# Side-chain replacements in a minibinder against a hemerythrin-like protein

The starting design was a helical minibinder of 72 residues, with an aspartate-rich loop ahead of its second helix. It had no reliable placement on its target, a hemerythrin-like domain-containing protein from Acidobacteriota. All structures and binding outcomes here were computed, not measured.

Target sequence: MTHLSTIHEQLENDHRELDVLVDETMAAIEAGDAVETFAKLDFFWARLGIHIRAEHLRLFPVVREVAKKTPELENIPEILGVLREDHDYFMTELARAIKAMRLVFTFGNEAETFANVRGLLQGVVERLKVHNDIEESQIYTLTGPDFLEPAAAEALLSSVRAELDRYPNRFRDTAT

Starting binder: DLRAEARALLDEAKALASQIPPDDDDDDFDKYFYDYRLYDVKYEIKGANEANLAIMIKYAKSVIALLKRLLQ

Predicted starting complex, target first:
Amino acid sequence: MTHLSTIHEQLENDHRELDVLVDETMAAIEAGDAVETFAKLDFFWARLGIHIRAEHLRLFPVVREVAKKTPELENIPEILGVLREDHDYFMTELARAIKAMRLVFTFGNEAETFANVRGLLQGVVERLKVHNDIEESQIYTLTGPDFLEPAAAEALLSSVRAELDRYPNRFRDTAT
Amino acid sequence: DLRAEARALLDEAKALASQIPPDDDDDDFDKYFYDYRLYDVKYEIKGANEANLAIMIKYAKSVIALLKRLLQ
């Protein structure tokens, strides 16, 4: 079990785990393994969705309140809007990729299908890199002691962990 | 019959999704997220072959498990 004592550490670690999942999905695509590609892609999509849910329901409302109280952060609401648009893009493109993989089982293992799925996933990966950098550099840092009282930060961390734990995590130790 | 099983699981998933409380924020992500995943299954059941139905059943079971955890 990784000891992650801040919201910043918790969510950056989840980003790292998601990076591993997408790399494994790409490897399955390159191997031409339709069943493995579908399984990896579906799991990645679910974990990303849970990550996004934790942000939308727990993190972003708190960050929005911090921004209201802090004149230097007047641009944060606009950044949150862009991040939400990114989230819609990721979920939509992954839905298309999943649909394409399911159709392989109807019409066979076609190279065009794998090329399409690779292209969709590459687009997601490229945009996700920029997206995650913005979150890590400009959003997650707003949960630190300069902006949140210790009790508020601890409550937020607990609620974020609770959301992330709603779906199986392959990387978290199966501790007691 | 795999097609009947897939349809029953889709119906179960929709019933569970309807129990998720609406979000008063302008972001209805939870409902959109689960409806969106179920959307693909319902369109594909009608024409799916047996192999694809097996995958759809597995997918629907995964969505149901997620919804049950979210409703705890």
């Amino acid at each position: 079990m990784t000891h992650l004592s801040t919201i910043h550490e918790q969510l950056e670690n989840d980003h790292r785990e998601l990076d591993v999942l997408v790399d494994e999905t790409m490897a399955a695509i390159e191997a031409g393994d339709a069943v493995e590609t579908f399984a990896k892609l579906d799991f990645f999509w679910a974990r990303l969705g849970i990550h996004i849910r934790a942000e939308h329901l727990r993190l972003f409302p708190v960050v929005r309140e911090v921004a209201k109280k802090t004149p230097e952060l007047e641009n944060i609401p606009e950044i949150l809007g862009v991040l939400r648009e990114d989230h819609d893009y990721f979920m939509t493109e992954l839905a298309r990729a999943i649909k394409a993989m399911r159709l392989v089982f109807t019409f066979g293992n076609e190279a065009e299908t794998f090329a399409n799925v690779r292209g969709l996933l590459q687009g997601v990966v490229e945009r996700l890199k920029v997206h995650n950098d913005i979150e890590e550099s400009q959003i997650y840092t707003l949960t630190g002691p300069d902006f949140l009282e210790p009790a508020a930060a601890e409550a937020l961390l607990s609620s974020v962990r609770a959301e992330l734990d709603r779906y199986p995590n392959r990387f978290r130790d199966t501790a007691t | 019959d795999l097609r009947a099983e897939a349809r029953a699981l889709l119906d179960e998933a929709k019933a569970l999704a309807s129990q998720i409380p609406p979000d008063d924020d302008d972001d209805d992500f939870d409902k959109y997220f689960y409806d969106y995943r179920l959307y693909d299954v319902k369109y594909e059941i009608k024409g799916a072959n047996e192999a694809n139905l097996a995958i759809m059943i597995k997918y629907a079971k995964s969505v149901i498990a997620l919804l049950k955890r979210l409703l705890q």

Each mutant was compared with the parent sequence, meaning the best design up to that point. Residues belong to the binder unless labelled as the target's.

## D30→E/V41→R/E44→Q

D30 in helix 2 and V41 and E44 in helix 3 had no assignable partners. These replacements seemed to hurt predicted binding. The mutant's placement was also uncertain, so contacts could not explain the decline.

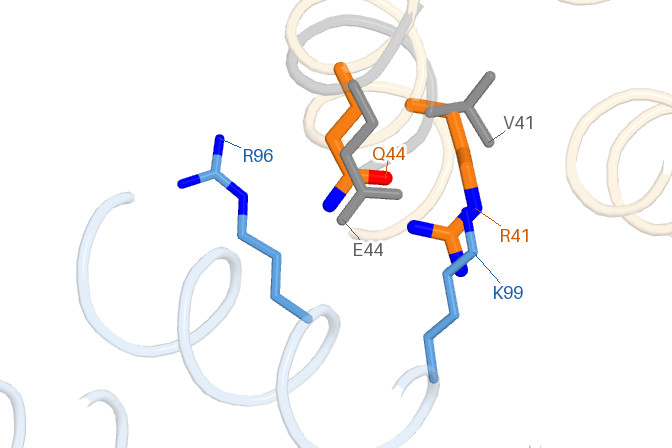
E44→Q and V41→R near target R96 and K99, with the old binder laid onto the new pose; old side chains are gray, new ones orange and target residues blue. Throughout, dashed lines are the polar contacts of just the one model drawn; the discussion ignores those that don't recur across predictions.

## Y36→Q/I55→V/L70→Y

Y36 lay in helix 2, and I55 and L70 in helix 4, all without known contacts. The mutant's predicted affinity came out behind the parent sequence's. No dependable interface emerged, and the three effects could not be separated.

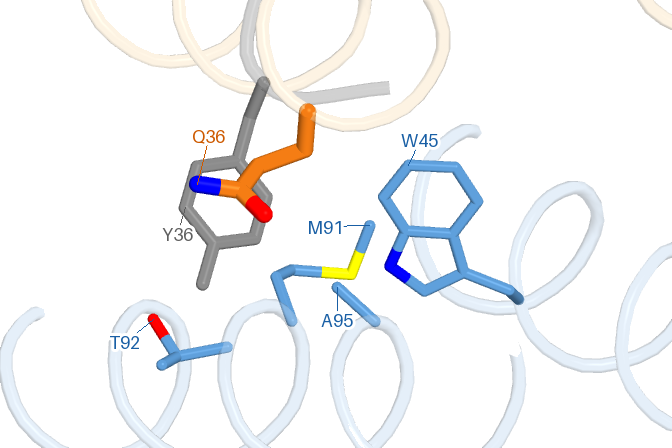
Y36→Q with target W45, M91, T92 and A95.

## D30→M/D40→G/N52→G

This mutant removed acids from helix 2 and the following loop, and an amide from helix 4, none with established partners. The combination appeared neutral for predicted binding. Placement stayed unresolved, and the starting design was kept.

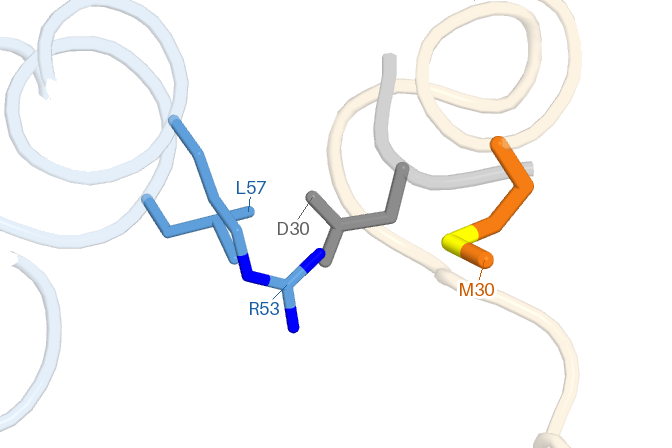
D30→M with target R53 and L57.

## F33→Y

A hydroxyl was added to F33, a helix 2 ring with no defined contacts. The mutant was predicted to bind about as well as the parent sequence. It too lacked a settled position and was not kept.

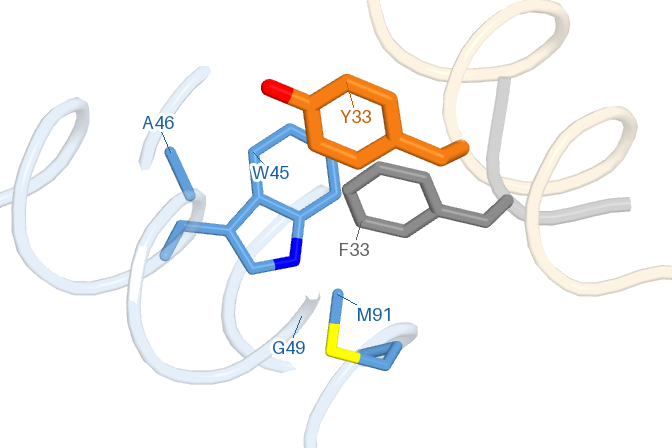
F33→Y with target W45, A46, G49 and M91.

## Y32→R/V41→Q/N52→I

These positions, in helices 2, 3 and 4 respectively, had no trustworthy contacts. In the model, the replacements seemed to weaken binding. With the docking still uncertain, none could be singled out.

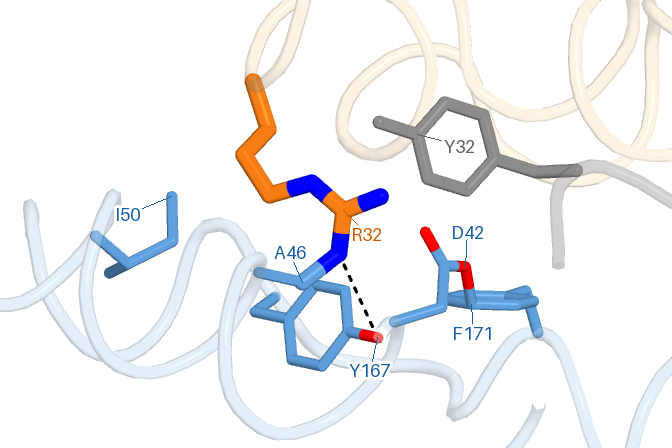
Y32→R near target D42, A46, I50 and Y167, with the old binder laid onto the new pose.

## R37→Q

R37 in helix 2, its partners unknown, gave way to a neutral amide. Computed affinity fell behind that of the parent sequence. Losing the charge or the long reach may have mattered, but no reliable structure showed how.

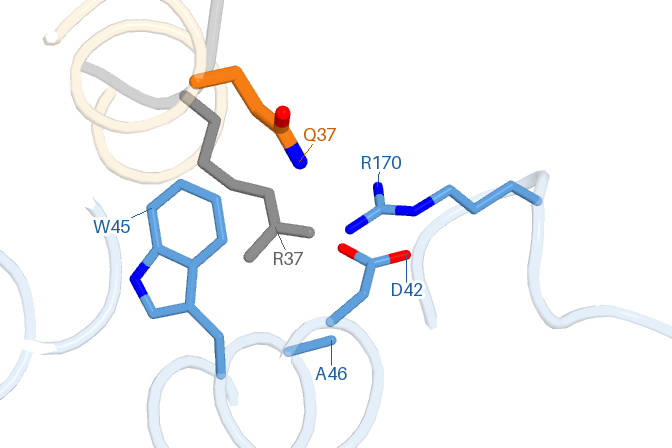
R37→Q with target D42, W45 and A46.

## L66→N

L66 in helix 4, also without assigned contacts, became smaller and polar. This appeared to compromise predicted binding. The mutant had no firm placement, though asparagine generally suits both helices and nonpolar surfaces less well than leucine.

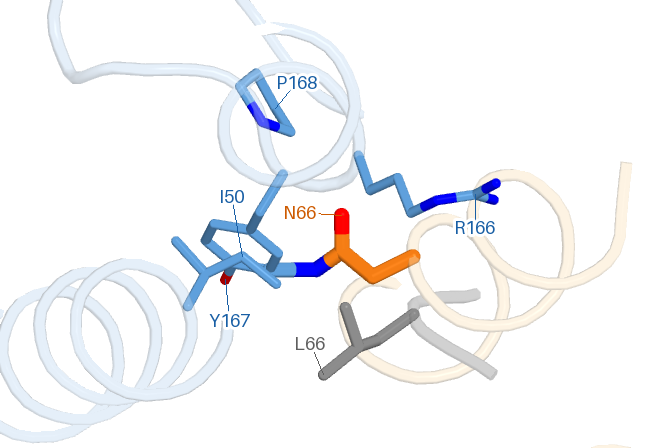
L66→N with target I50, R166, Y167 and P168.

## R37→F

The same unplaced helix 2 arginine became aromatic. According to the prediction, the mutant bound worse than the parent sequence. Its orientation remained doubtful, but neither an amide nor a ring had substituted for arginine, suggesting that the long, charged side chain was useful.

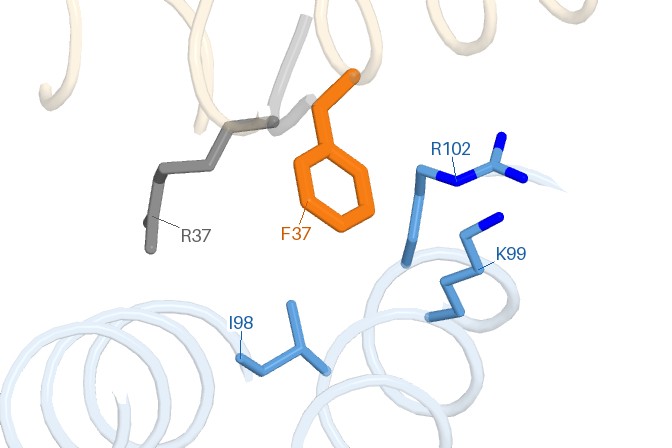
R37→F near target I98, K99 and R102, with the old binder laid onto the new pose.

## L70→I

L70, near the end of helix 4 and without known partners, was exchanged for its isomer. This seemed not to matter for predicted binding. The backbone of I70 hydrogen-bonded to target R166, an interaction that requires no particular side chain. The starting design remained the parent sequence.

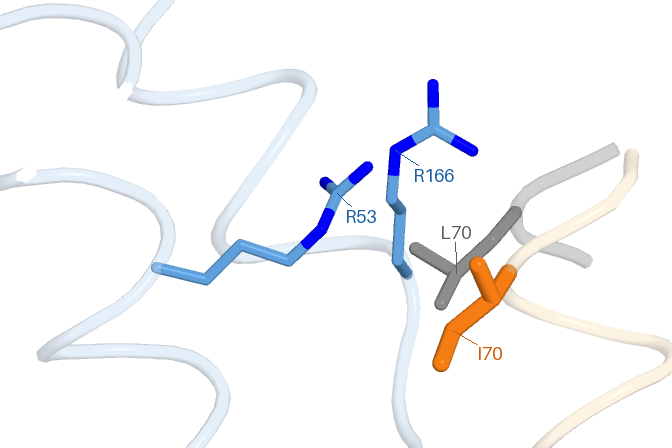
L70→I with target R53 and R166.

## D40→E/N49→A/R69→W

The loop residues D40 and N49 and helix 4's R69 had no identifiable contacts. The mutant's modelled affinity trailed the parent sequence's. It found no convincing position, leaving the cause open.

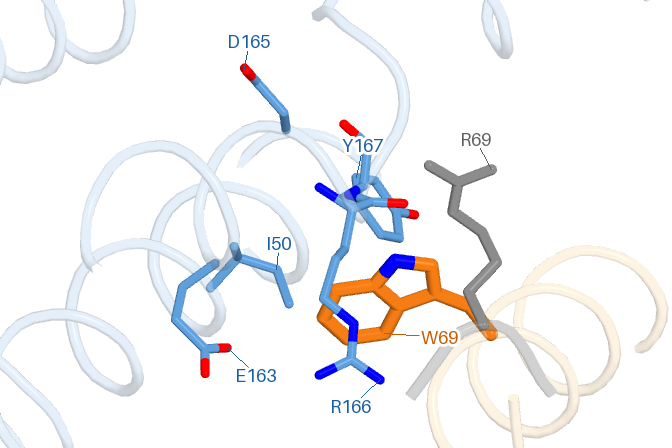
R69→W with target I50, D165, R166 and Y167.

## N52→G

N52 in helix 4, with no established partners, lost its side chain, this time as the only replacement. That appeared to boost predicted binding greatly, and the mutant became the parent sequence.

The binder now had a defined position, with G52 only grazing target F105 and T106. Since glycine contributed so little contact, it probably made room for the helix to approach. The earlier mutant with a bulky isoleucine here was consistent with that reading. Glycine had brought no gain alongside D30→M and D40→G, so those replacements may have cancelled its benefit.

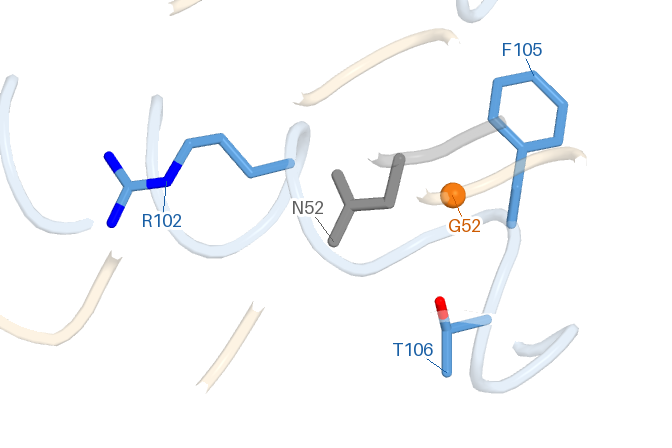
N52→G with target R102, F105 and T106.

## Y32→F/D40→E/S62→G

In the new parent sequence, Y32 of helix 2 rested against target I52, D88 and M91 and hydrogen-bonded to the backbone of target D88. Loop residue D40 formed a salt bridge with target K99, and S62 in helix 4 hydrogen-bonded to target D42.

The mutant was predicted to bind far worse, and its placement became unreliable. Removing both hydroxyls and lengthening the acid could each have disturbed a polar interaction, but their shares were unknown.

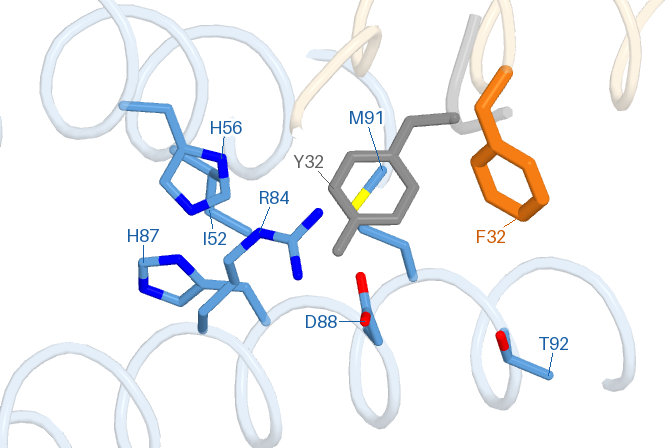
Y32→F with target I52, D88 and M91 among the surrounding residues.

## D28→L/L66→M/R69→Y

D28 in the acidic loop paired with target R84. In helix 4, L66 lay against target A46 and Y167, and R69 against target R166, Y167 and P168. Together the replacements seemed to hurt predicted binding severely.

L28 made no lasting contact, M66 lost target A46, and Y69 lost target P168. Elsewhere, F33 left target I50, and the backbone of Y39 lost its hydrogen bond to target R102. Weaker charge pairing and looser packing plausibly both contributed.

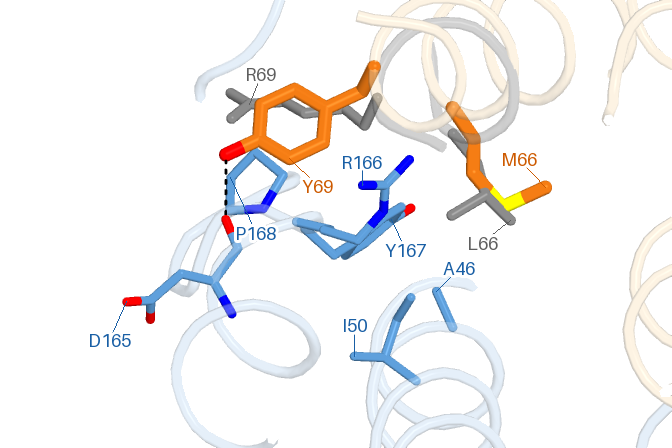
R69→Y and L66→M with target A46, I50, R166, Y167 and P168.

## K31→R/D40→Y/I55→V

K31 in helix 2 formed a salt bridge with target D88, as loop residue D40 did with target K99. I55 in helix 4 nestled against target F38 and F105. Predicted affinity came out far behind the parent sequence's.

The mutant no longer docked reliably. Tyrosine could not supply the negative charge, and valine offered the two target rings less surface. Either was a plausible cause, although the change at K31 could not be excluded.

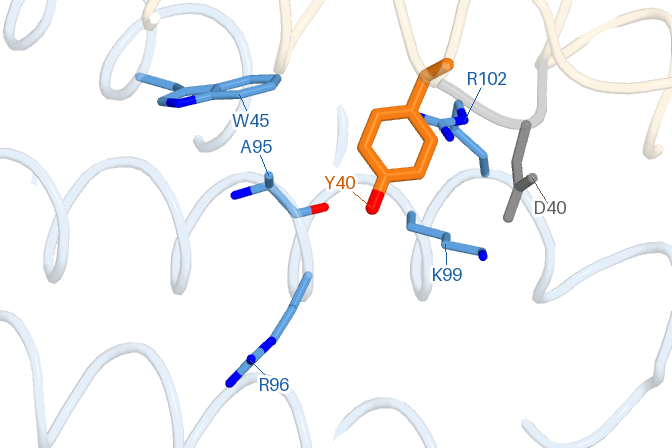
D40→Y near target A95, K99 and R102, with the mutant laid onto the earlier design's pose.

## S62→A

This replacement removed just the helix 4 hydroxyl that hydrogen-bonded to target D42. It appeared to compromise modelled binding badly, and the defined placement was lost. Alanine favors helices and is close to serine in size, so the missing hydrogen-bond donor was the likely reason. The earlier mutant carrying glycine here had lacked that donor too.

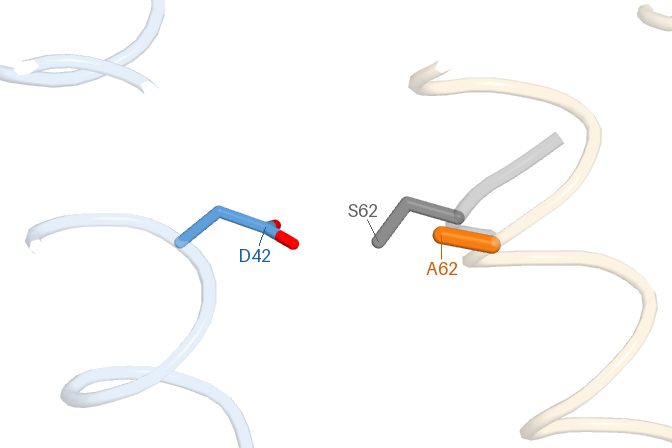
S62→A with target D42.

## E44→V

E44 in helix 3 formed a salt bridge with target R102 and leaned on target L103. By the prediction, the mutant bound far worse than the parent sequence.

V44 only brushed target R102, L103 and T106, and the binder shifted. D25 and D30 gained salt bridges to target R84 and R53 respectively, while F33 moved from target R53 to target A46. K31 and Y32 lost their polar links to target D88. The new contacts apparently could not make up for losing a long, acidic anchor.

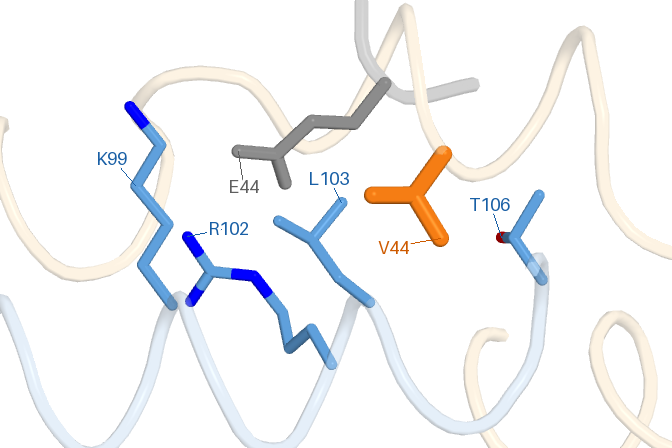
E44→V with target K99, R102, L103 and T106.

## D26→N/K58→Q/S62→N

D26 in the acidic loop touched target L57. In helix 4, K58 skimmed target V35, F38 and A39, while S62 hydrogen-bonded to target D42. These replacements seemed to help predicted binding, and the mutant became the parent sequence.

N26 stayed against target L57, Q58 settled onto target F38, and N62 preserved the hydrogen bond to target D42. R69 gained a hydrogen bond to the backbone of target R166. Meanwhile Y36 lost its contacts with target D88 and M91, and Y39 its backbone bond to target R102.

Neutral amides may have been easier than charges to place beside the target's leucine and phenylalanine, and asparagine could still donate a hydrogen bond as serine had. No mutant isolated which replacement produced the gain.

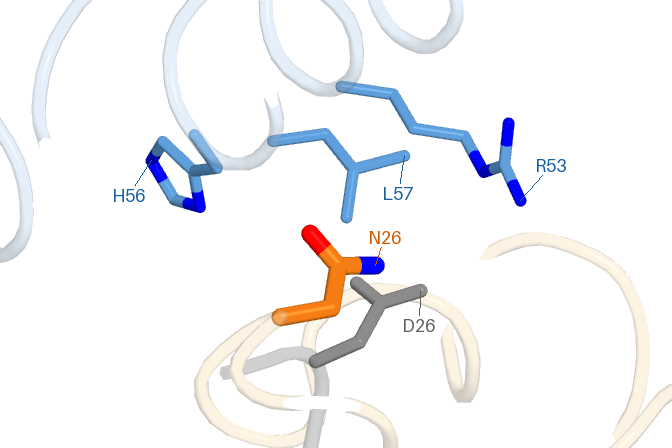
D26→N with target R53, H56 and L57.

## N26→Q/Y59→W/Q72→D

Loop residue N26 lay against target L57. Y59 in helix 4 contacted target F38 and R102 and hydrogen-bonded to the latter, while the backbone of terminal Q72 bonded to target R166. The mutant's computed affinity came out far behind the parent sequence's.

Q26 held no persistent contact, and D72 scarcely reached target R166. W59 kept target F38 but traded target R102 for packing and a hydrogen bond with target D42, which also gained a salt bridge from R37. Y32 stopped packing against target D88, and N49 lost backbone-mediated bonds with target T106, gaining a bond to the backbone of target F105. The larger ring may have displaced its neighbours, though all three replacements could have contributed.

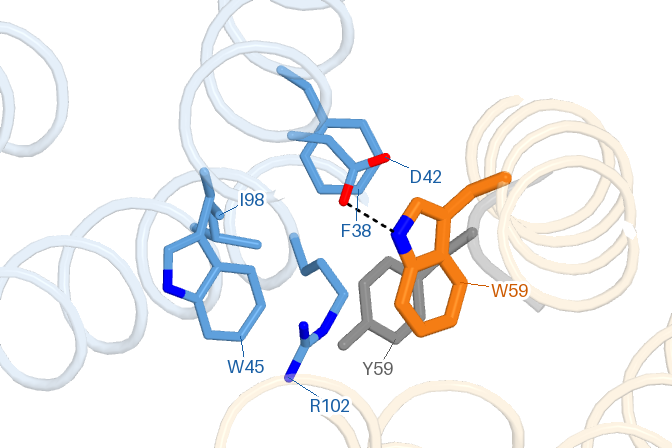
Y59→W with target F38, D42, W45, I98 and R102.

## The resulting design

The best design carried D26→N/N52→G/K58→Q/S62→N. It was predicted to bind far better than the start, through a confidently modelled interface.

Final binder: DLRAEARALLDEAKALASQIPPDDDNDDFDKYFYDYRLYDVKYEIKGANEAGLAIMIQYAKNVIALLKRLLQ

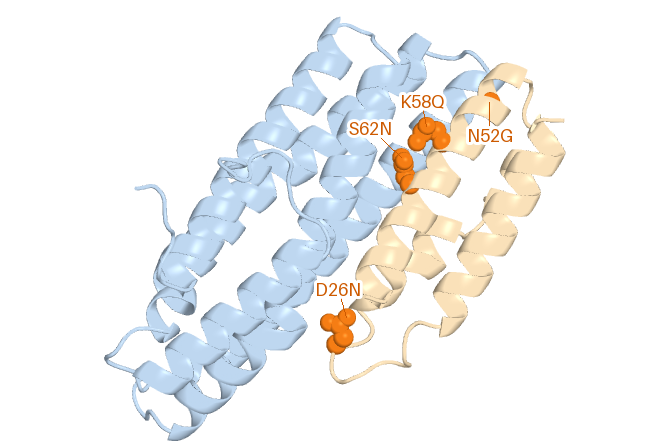
The whole final complex, with the target pale blue, the binder pale orange and side chains that differ from the start as orange spheres.

## What the target wants from a binder

The clearest evidence came from single replacements. The predictions favored glycine at binder position 52, beside target F105 and T106; a hydrogen-bond donor at 62, serine or asparagine, facing target D42; and glutamate at 44, pairing with target R102. On the starting design they also preferred arginine at 37 and leucine at 66, which in the final model lay against target W45 and against target A46, I50 and Y167, respectively.

The other preferences rested on the final structure and on combined replacements. The acids D27, D30 and D40 met target R84, R53 and K99, respectively. The aromatic F29, Y32 and F33 covered the target surface around G49, R53 and M91, with Y32 hydrogen-bonding to target D88. I55, Q58 and Y59 gathered around target F38, N26 touched target L57, N49 bonded to target T106, and the binder's tail held target R166.

The predictions argued against added bulk at 52, loss of the donor at 62, a short nonpolar residue at 44 and a small polar one at 66. With less certainty, they also disfavored replacing D28 or D40, or enlarging Y59.